A protein surface that mixes greasy side chains with arginines and exposed backbone poses a chemical problem: a partner has to cover the nonpolar patches while leaving the polar groups something to pair with. The surface here belonged to a putative cell wall hydrolase from Candidatus Defluviicoccus seviourii, possibly a single domain of it. The partner was a 75-residue minibinder with two helices joined by a long loop. All structures were computed, and every effect on binding was a judgment drawn from a model's rating of the predicted interface, with nothing measured.

Target sequence: MLDETHARRPDAGGDASAITFGRLTRHLALILAHQTQDEPVRTLEGIAAALCNRAEGRTSPGSSAIPAANGLAFADWLVALQSVLKRELPEPPLPADFADPRLALCLRTAVRAVSRALKDPTDGATDFHPSGVLPSWAWPRTSCACIGRFVFYRPGE

Starting binder sequence: SSEEAERIFEQFQQEVEEVTEEFFKNLRNDDGEDDDDDDEYDEREYKKVDKEEFEEFLDNLDKAFEKFQKSLKKL

Predicted structure:
């Protein structure tokens, strides 16, 4: 699996679609860093959990987290997570300045989330928005959690 | 076989935890020996993240994942 894909620009598809755990972890950490400012760790955990729950909904709504705990379901979930993260925010560049201590918090949260070791503080949310905004998809739904300056919703309310 | 895949996944999670703890141990501010155990908050300030150490951390995570994938293929 770890072929070095040193080949020249392959057309999209094939090896170019290979997923790496580290790249997903980096992507999620950067999303957390870009979408929050001065939030407690629990907010980071909520956003990460919501994105992970969204990825679970794309695999099989009837299957539980238990199938995702075995190795075969985990690989499928990682593919779904990649799609969720790309749709949430295209892969951001690494910050030029690594002086932001929040990056460490975001990274720790991301590692826990992508390895399926994160405790979900939202009890199943899949959508969220900052509290100062009311997106059209959120009205008139009932939120399931408010953490920091973010509001969280379960699917299909 | 499903039981074996679950065991392999748990080993992967354990390796990820070990890589993560090693990385963050070096990022804790000051003398981390005054820390409580691992209460959940993790609100402690961390040192700046060095780019080279960050990339090495991600590479170590990928090594754990490659091991996991190889173990699955042997099933």
């Amino acid at each position: 699996m770890l072929d070095e894909t040193h080949a020249r620009r392959p057309d999209a598809g094939g090896d170019a679609s290979a997923i790496t755990f580290g790249r997903l972890t980096r992507h999620l950490a950067l999303i957390l860093a870009h979408q929050t400012q001065d939030e407690p760790v629990r907010t980071l955990e909520g956003i990460a959990a919501a994105l992970c729950n969204r990825a679970e909904g794309r695999t099989s709504p009837g299957s539980s987290a238990i199938p995702a705990a075995n190795g075969l379901a985990f690989a499928d979930w990682l593919v779904a997570l990649q799609s969720v993260l790309k749709r949430e925010l295209p892969e951001p560049p690494l910050p030029a300045d690594f002086a932001d201590p929040r990056l460490a918090l975001c990274l720790r949260t991301a590692v826990r989330a992508v390895s399926r070791a994160l405790k979900d503080p939202t009890d199943g949310a899949t959508d969220f928005h900052p509290s100062g905004v009311l997106p059209s998809w959120a009205w008139p739904r009932t939120s399931c959690a408010c953490i920091g300056r973010f509001v969280f919703y379960r699917p299909g309310e | 076989s499903s039981e074996e895949a679950e065991r392999i996944f748990e080993q992967f999670q354990q390796e990820v935890e070990e890589v993560t703890e090693e990385f963050f141990k070096n990022l804790r501010n000051d003398d981390g020996e005054d820390d409580d155990d691992d209460d959940e908050y993790d609100e402690r300030e961390y040192k700046k993240v060095d780019k080279e150490e960050f990339e090495e951390f991600l590479d170590n995570l990928d090594k754990a994942f490659e091991k996991f994938q190889k173990s699955l293929k042997k099933l």

The binder's helices lay across the target's Phe21, Phe74, Leu107 and Val111, and its loop reached the target's Phe98 and Ala104. Substitutions were made only in the binder, and each candidate was compared with the baseline, the best design up to that point.

The first candidate had tryptophan in place of Phe9, a first-helix residue that rested against the target's Ala69, Phe74 and Arg116. Predicted affinity was much lower. The indole kept Phe74 and Arg116 but traded Ala69 for Pro67 and Ala68, and the binder's Phe68 left the target's Gly71. The larger ring probably disturbed the fit at this end of both helices.

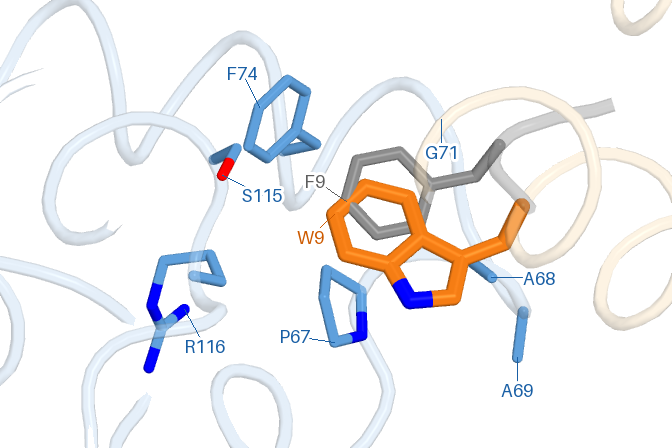
Tryptophan in place of Phe9 near the target's Pro67, Ala68, Phe74 and Arg116, with the old side chain gray, the new one orange and target residues blue. In every panel, a dashed line is a polar contact in that particular model; the discussion ignores those that don't recur across predictions.

Next came valine in place of Phe12, which sat a turn along the same helix against the target's Phe21 and Phe74. This was computed to be strongly unfavorable, and the model could no longer place the binder with confidence. A short, branched side chain presumably could not bridge those aromatic rings.

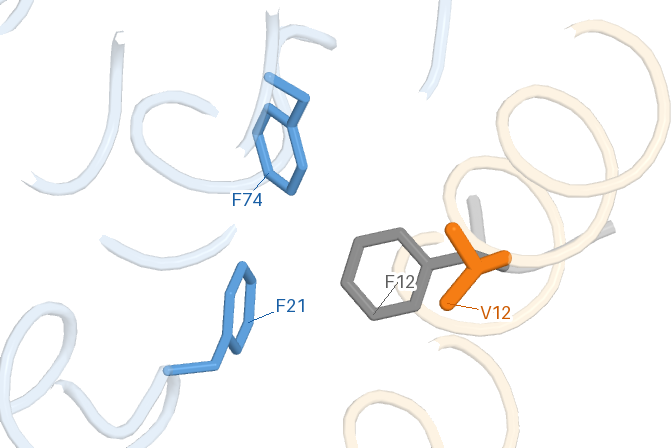
Valine in place of Phe12, laid onto the earlier pose beside the target's Phe21 and Phe74.

One candidate combined valine in place of Arg28, methionine in place of Leu61 and lysine in place of Phe68. The loop arginine had been close to the like-charged target Arg108. On the second helix, the leucine had touched the target's Phe21 and Thr25, and the phenylalanine its Gly71 and Phe74. Predicted affinity fell sharply. Met61 kept only Phe21, and neither Val28 nor Lys68 made a lasting contact. Lost nonpolar packing may have outweighed any relief from repulsion and the new salt bridges to the target's Arg112, but no one substitution could be blamed.

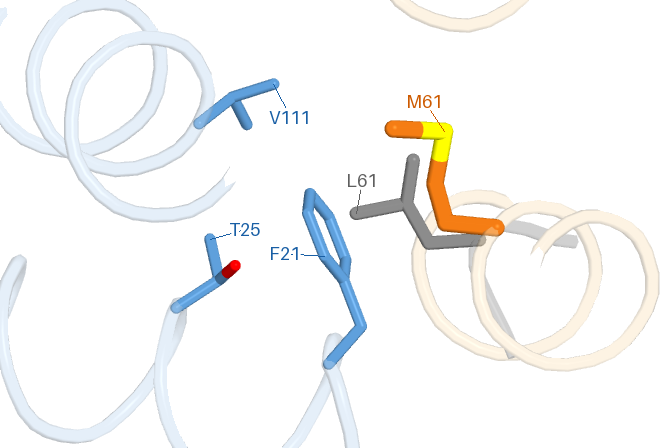
Methionine in place of Leu61, with the target's Phe21, Thr25 and Val111.

Alanine in place of Leu58 shortened a second-helix side chain that lay on the target's Gly22 and Arg26. The change was computed to be highly unfavorable. Alanine only grazed those residues, and although the binder's Glu55 gained a salt bridge to Arg26, several first-helix contacts disappeared. Glycine leaves a hollow on a helix surface, which leucine probably filled.

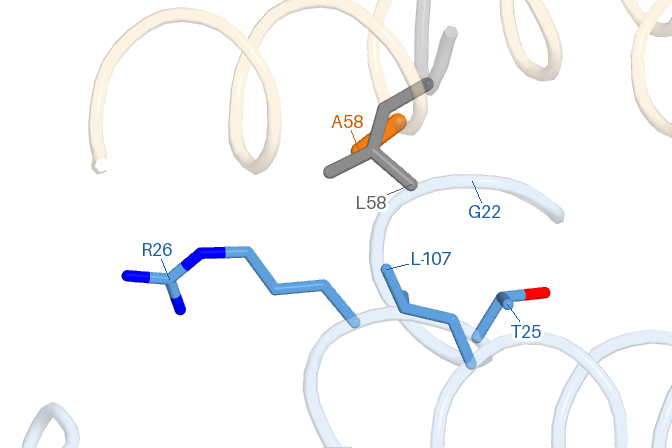
Alanine in place of Leu58, with the target's Gly22, Thr25, Arg26 and Leu107.

Near the start of the first helix, tyrosine was tried in place of Glu6, which just brushed the target's Ala69. Predicted affinity was far lower, and no reliable pose emerged. So faint an original contact did not explain the loss.

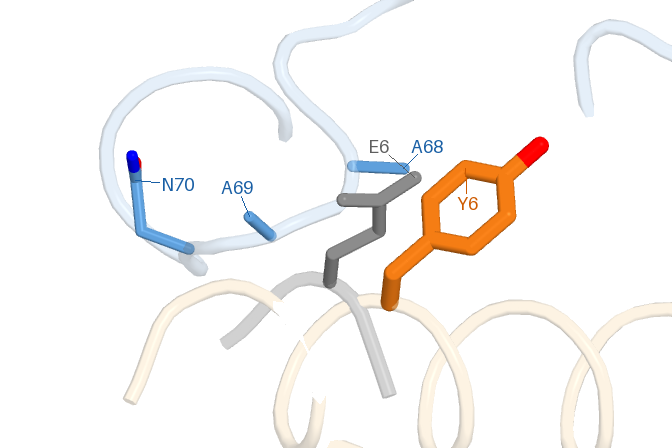
Tyrosine in place of Glu6, near the target's Ala68, Ala69 and Asn70.

The following candidate carried tyrosine in place of Phe9, serine in place of Phe24 and aspartate in place of Lys51. Phe9 had met the target's Ala69, Phe74 and Arg116; Phe24, on the first helix, its Ala104, Leu107 and Arg108; and Lys51, on the second, its Phe98. Together they were computed to be unfavorable. The binder shifted, with Tyr9 touching the target's Pro67 and hydrogen bonding to the backbone of Ser115 and Arg116, while Ser24 and Asp51 hardly reached the target. The new polar bonds apparently did not repay the lost packing.

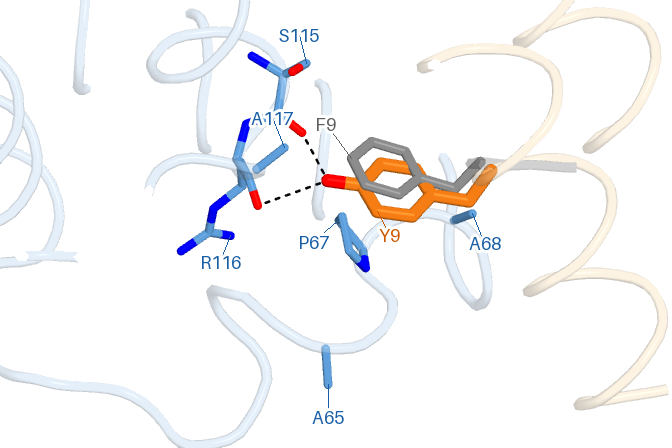
Tyrosine in place of Phe9 near the target's Pro67, Ser115 and Arg116, with the old binder laid onto the new pose.

Arginine in place of Glu6 reversed the charge at that light contact with the target's Ala69. Predicted affinity dropped steeply, and the pose was again uncertain. Both tyrosine and arginine are bulkier than glutamate, so crowding was possible, though no contact showed it.

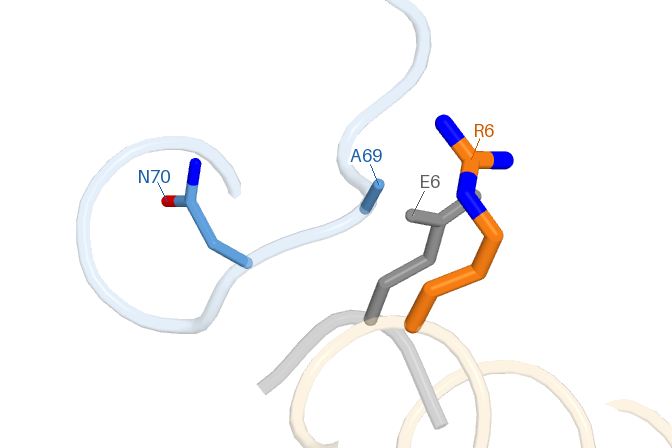
Arginine in place of Glu6, beside the target's Ala69 and Asn70.

Asparagine in place of Asp62 altered a second-helix residue that hydrogen bonded to the backbone of the target's Phe21 and Gly22. Predicted affinity was higher, and this candidate became the baseline. The same hydrogen bonds remained, so contacts alone did not account for the gain. A neutral amide may have cost less to withdraw from water than a carboxylate.

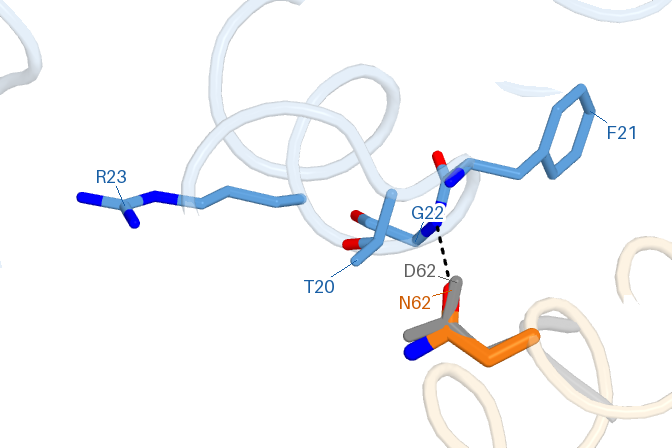
Asparagine in place of Asp62, with the target's Thr20, Phe21, Gly22 and Arg23.

With Asn62 retained, alanine was put in place of Leu61, which now touched the target's Phe21, Thr25 and Val111. That was computed to be unfavorable. Only the Phe21 contact survived, and the binder's Leu58 moved from the target's Gly22 to Thr25. Leucine's branched tip seemed to fit this recess in a way that neither alanine nor the earlier methionine matched.

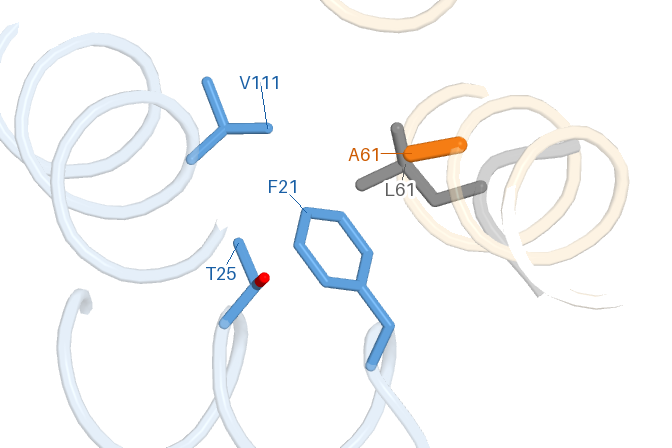
Alanine in place of Leu61, with the target's Phe21, Thr25 and Val111.

Another candidate brought together phenylalanine in place of Asp38, isoleucine in place of Val49 and tyrosine in place of Phe57. In the loop, Asp38 had no stable partner and Val49 lay on the target's Phe98 and Ala104, while Phe57 on the second helix met its Leu107 and Val111. The set was computed to be favorable, and all three were carried into the baseline. Ile49 touched Phe98 and Leu103, Tyr57 kept only Leu107, and Phe38 stayed unengaged. The binder's Glu40 gained salt bridges to the target's Arg108 and Arg112, and its Arg28 no longer sat near Arg108. Better charge pairing along the loop was a plausible reason, though the credit could not be divided.

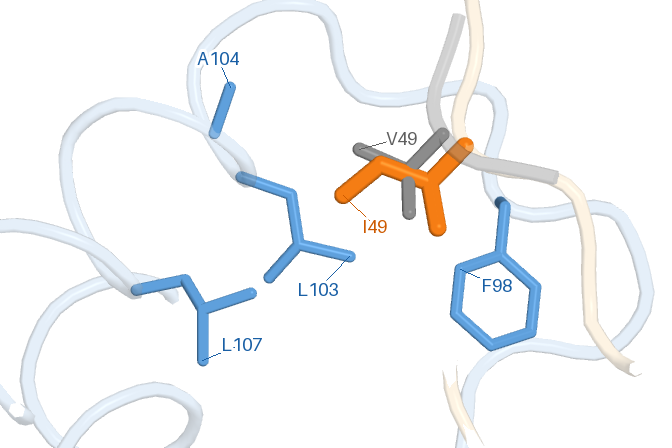
Isoleucine in place of Val49, with the target's Phe98, Leu103, Ala104 and Leu107.

Methionine in place of Glu21, arginine in place of Glu43 and isoleucine in place of Phe54 were then tried together. Glu21 on the first helix had paired with the target's Arg108, Glu43 in the loop had leaned on its Pro101 and Leu105, and Phe54 on the second helix had nestled among its Arg26, Leu94, Phe98 and Leu107. Predicted affinity was much lower. In a shifted pose, Ile54 kept only Phe98, Met21 skimmed Arg112 and Arg43 found no regular partner. Losing both acidic side chains and an aromatic anchor probably loosened the binder.

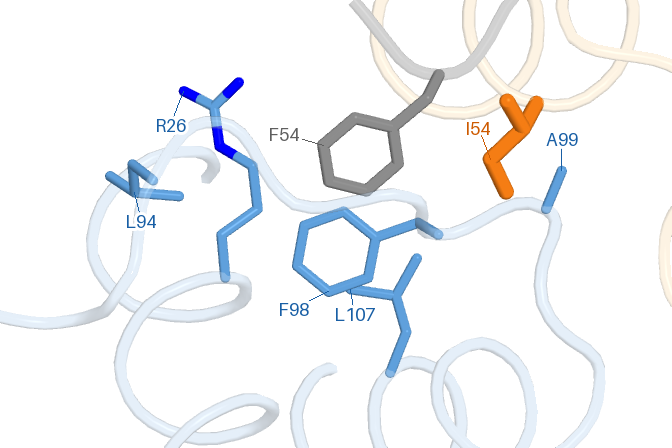
Isoleucine in place of Phe54, with the target's Arg26, Leu94, Phe98 and Leu107.

Alanine in place of Glu43 trimmed only that loop residue beside the target's Pro101 and Leu105. Predicted affinity was essentially unchanged, and the baseline stayed. Alanine still touched Pro101, suggesting that the carboxylate and the Leu105 contact contributed little.

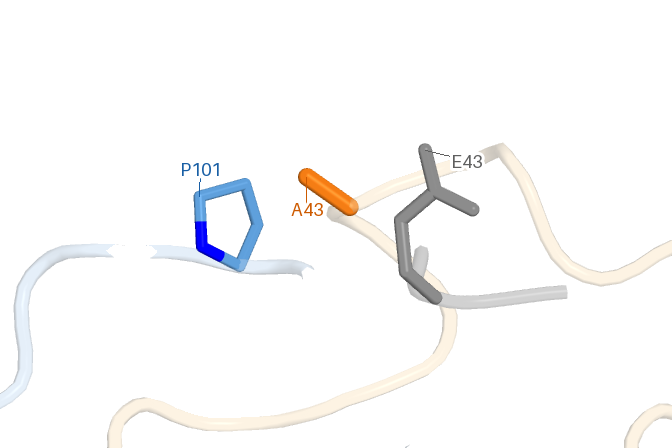
Alanine in place of Glu43 beside the target's Pro101, with the old binder laid onto the new pose.

Alanine in place of Phe54 removed the ring from among the target's Arg26, Leu94, Phe98 and Leu107. On its own, this was computed to be unfavorable. The binder moved, Ala54 met only the target's Ala99, and the binder's Phe23 and Phe24 both came off Leu107. As with isoleucine, a smaller side chain seemed unable to span the pocket and hold the pose.

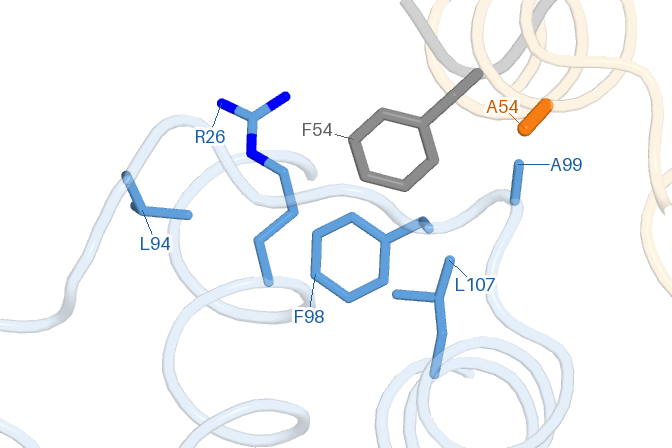
Alanine in place of Phe54, with the target's Arg26, Leu94, Phe98, Ala99 and Leu107.

Threonine in place of Asp59 changed a second-helix position with no consistent target contact. The computed effect was neutral, and it was not kept. Threonine made no such contact either, as would be expected of a position facing solvent.

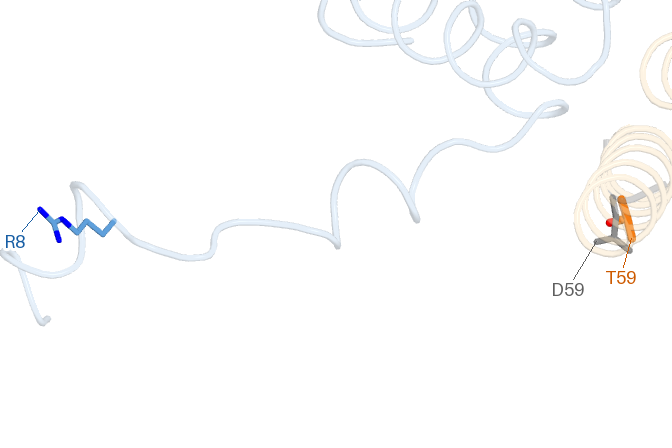
Threonine in place of Asp59, with the target's Arg8.

Tyrosine in place of Phe9 was also tried alone, where the baseline ring lay on the target's Phe74 and Arg116. Predicted affinity was lower. The phenol kept Phe74 but exchanged Arg116 for Ala69 and Asn70, and the binder's Gln13 lost its hydrogen bond to the Arg116 backbone. Taken with tryptophan, this suggested little room for anything larger than phenylalanine.

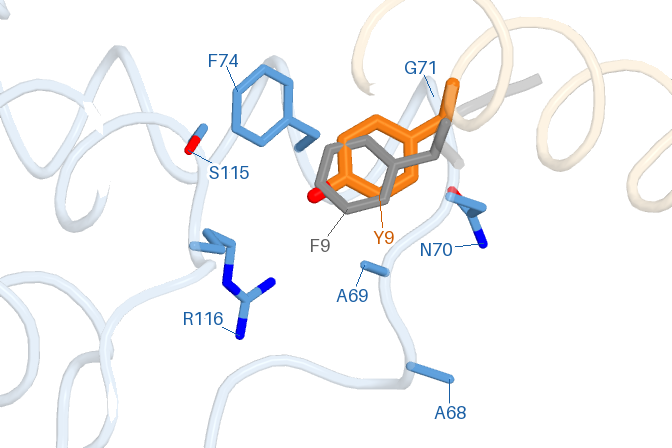
Tyrosine in place of Phe9, with the target's Ala69, Asn70, Phe74 and Arg116.

At the outer ends of the helices, a candidate had leucine in place of Ala5, glutamine in place of Glu6 and lysine in place of Leu72. Ala5 had grazed the target's Gly71, Glu6 had grazed its Ala69, and Leu72 had rested on Gly71. Predicted affinity stayed about level, so the baseline held. Leu5 lay against the target's Gly71 and Leu72, Lys72 hydrogen bonded to that leucine's backbone, and Gln6 brushed Asn70. These rim contacts may have been too exposed to matter, or their effects may have cancelled.

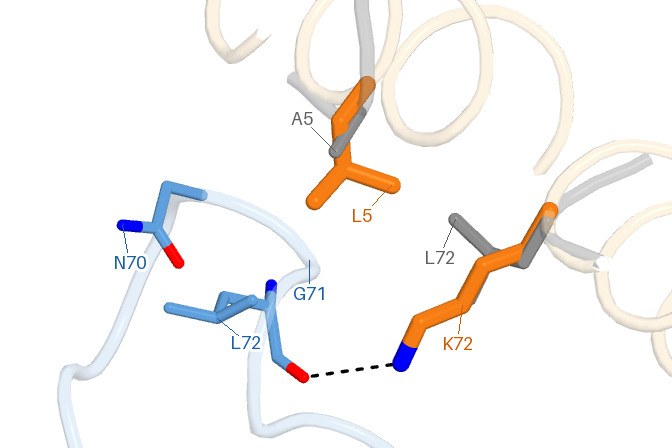
Lysine in place of Leu72 and leucine in place of Ala5, with the target's Asn70, Gly71 and Leu72.

Alanine in place of Leu58 returned on the newer baseline, where the leucine still covered the target's Gly22 and Arg26. Once more it was computed to be strongly unfavorable. Only a faint touch on Gly22 remained, and with no other contacts changing, the emptied hollow was the likely cause.

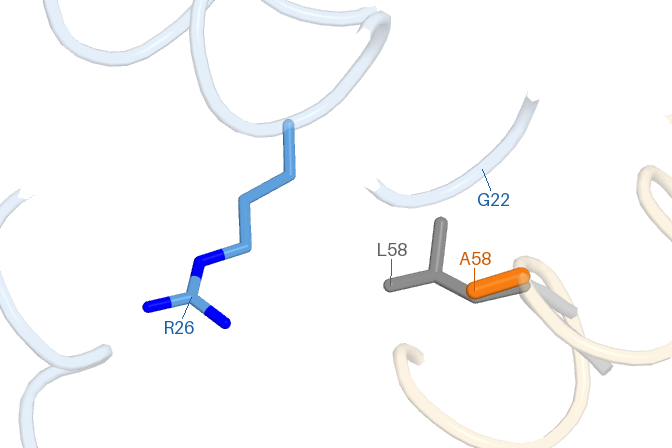
Alanine in place of Leu58, with the target's Gly22 and Arg26.

Histidine in place of Leu61 put an imidazole at the position enclosed by the target's Phe21, Thr25 and Val111. Predicted affinity was far lower, and the model settled on no trustworthy pose. A flat, polar ring probably suited this largely nonpolar recess even less than alanine had.

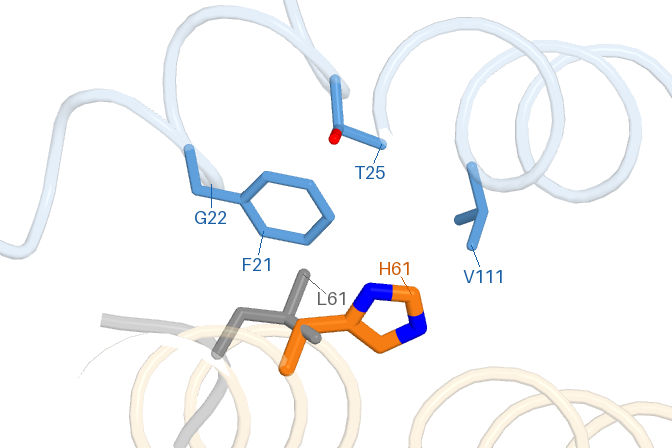
Histidine in place of Leu61, with the target's Phe21, Gly22, Thr25 and Val111.

A further candidate had asparagine in place of Phe24, phenylalanine in place of Tyr41 and tryptophan in place of Lys63. Phe24 had covered the target's Ala104, Leu107 and Arg108, Tyr41 in the loop had touched its Val41, and Lys63 on the second helix had no steady partner. The combination was computed to be unfavorable. Asn24 scarcely reached Ala104 and Arg108, Phe41 moved to the target's Arg102, Trp63 stayed unengaged, and the binder's Glu40 lost its salt bridges. The result echoed the serine candidate and pointed toward Phe24, although that position was never changed alone.

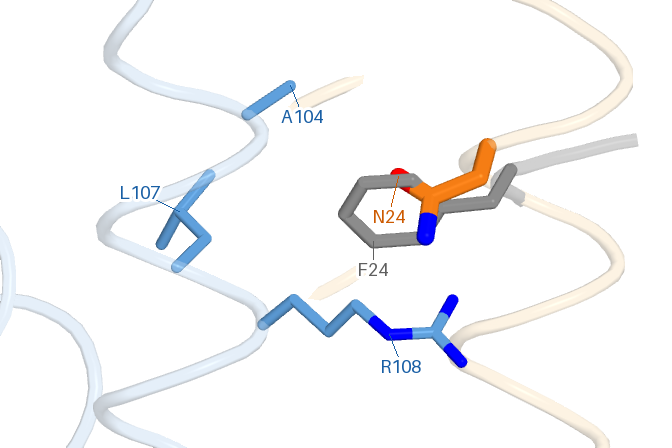
Asparagine in place of Phe24, with the target's Ala104, Leu107 and Arg108.

The best design overall thus carried Phe38, Ile49, Tyr57 and Asn62. Its predicted affinity was much higher than that of the starting binder, and its interface was modelled with confidence.

Final binder sequence: SSEEAERIFEQFQQEVEEVTEEFFKNLRNDDGEDDDDFDEYDEREYKKIDKEEFEEYLDNLNKAFEKFQKSLKKL

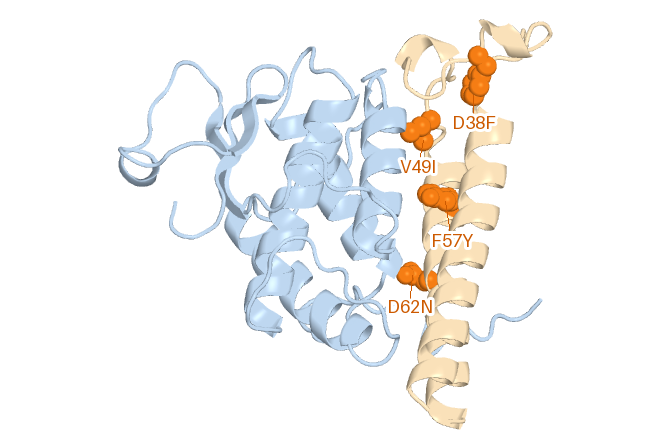
The whole final complex, with the target pale blue, the binder pale orange and the side chains that differ from the start as orange spheres.

For this target, the predictions favored closely fitted nonpolar side chains along both binder helices. That meant phenylalanine at 9 and 12 against the target's Phe74, leucine at 58 over its Gly22, leucine at 61 between its Phe21 and Val111, and phenylalanine at 54 beside its Phe98 and Leu107. Phenylalanine at 24 and 68, isoleucine at 49 and tyrosine at 57 had support only from combined substitutions. Among polar groups, the predictions preferred a neutral amide at 62 against the target's backbone, and the best design set Glu21 and Glu40 against the target's Arg108, with Glu40 also reaching Arg112. They argued against shrinking the nonpolar anchors, enlarging the ring at 9, burying a polar ring at 61, and putting tyrosine or arginine at 6. Alanine at 43, threonine at 59 and extra contacts at the rim made little predicted difference.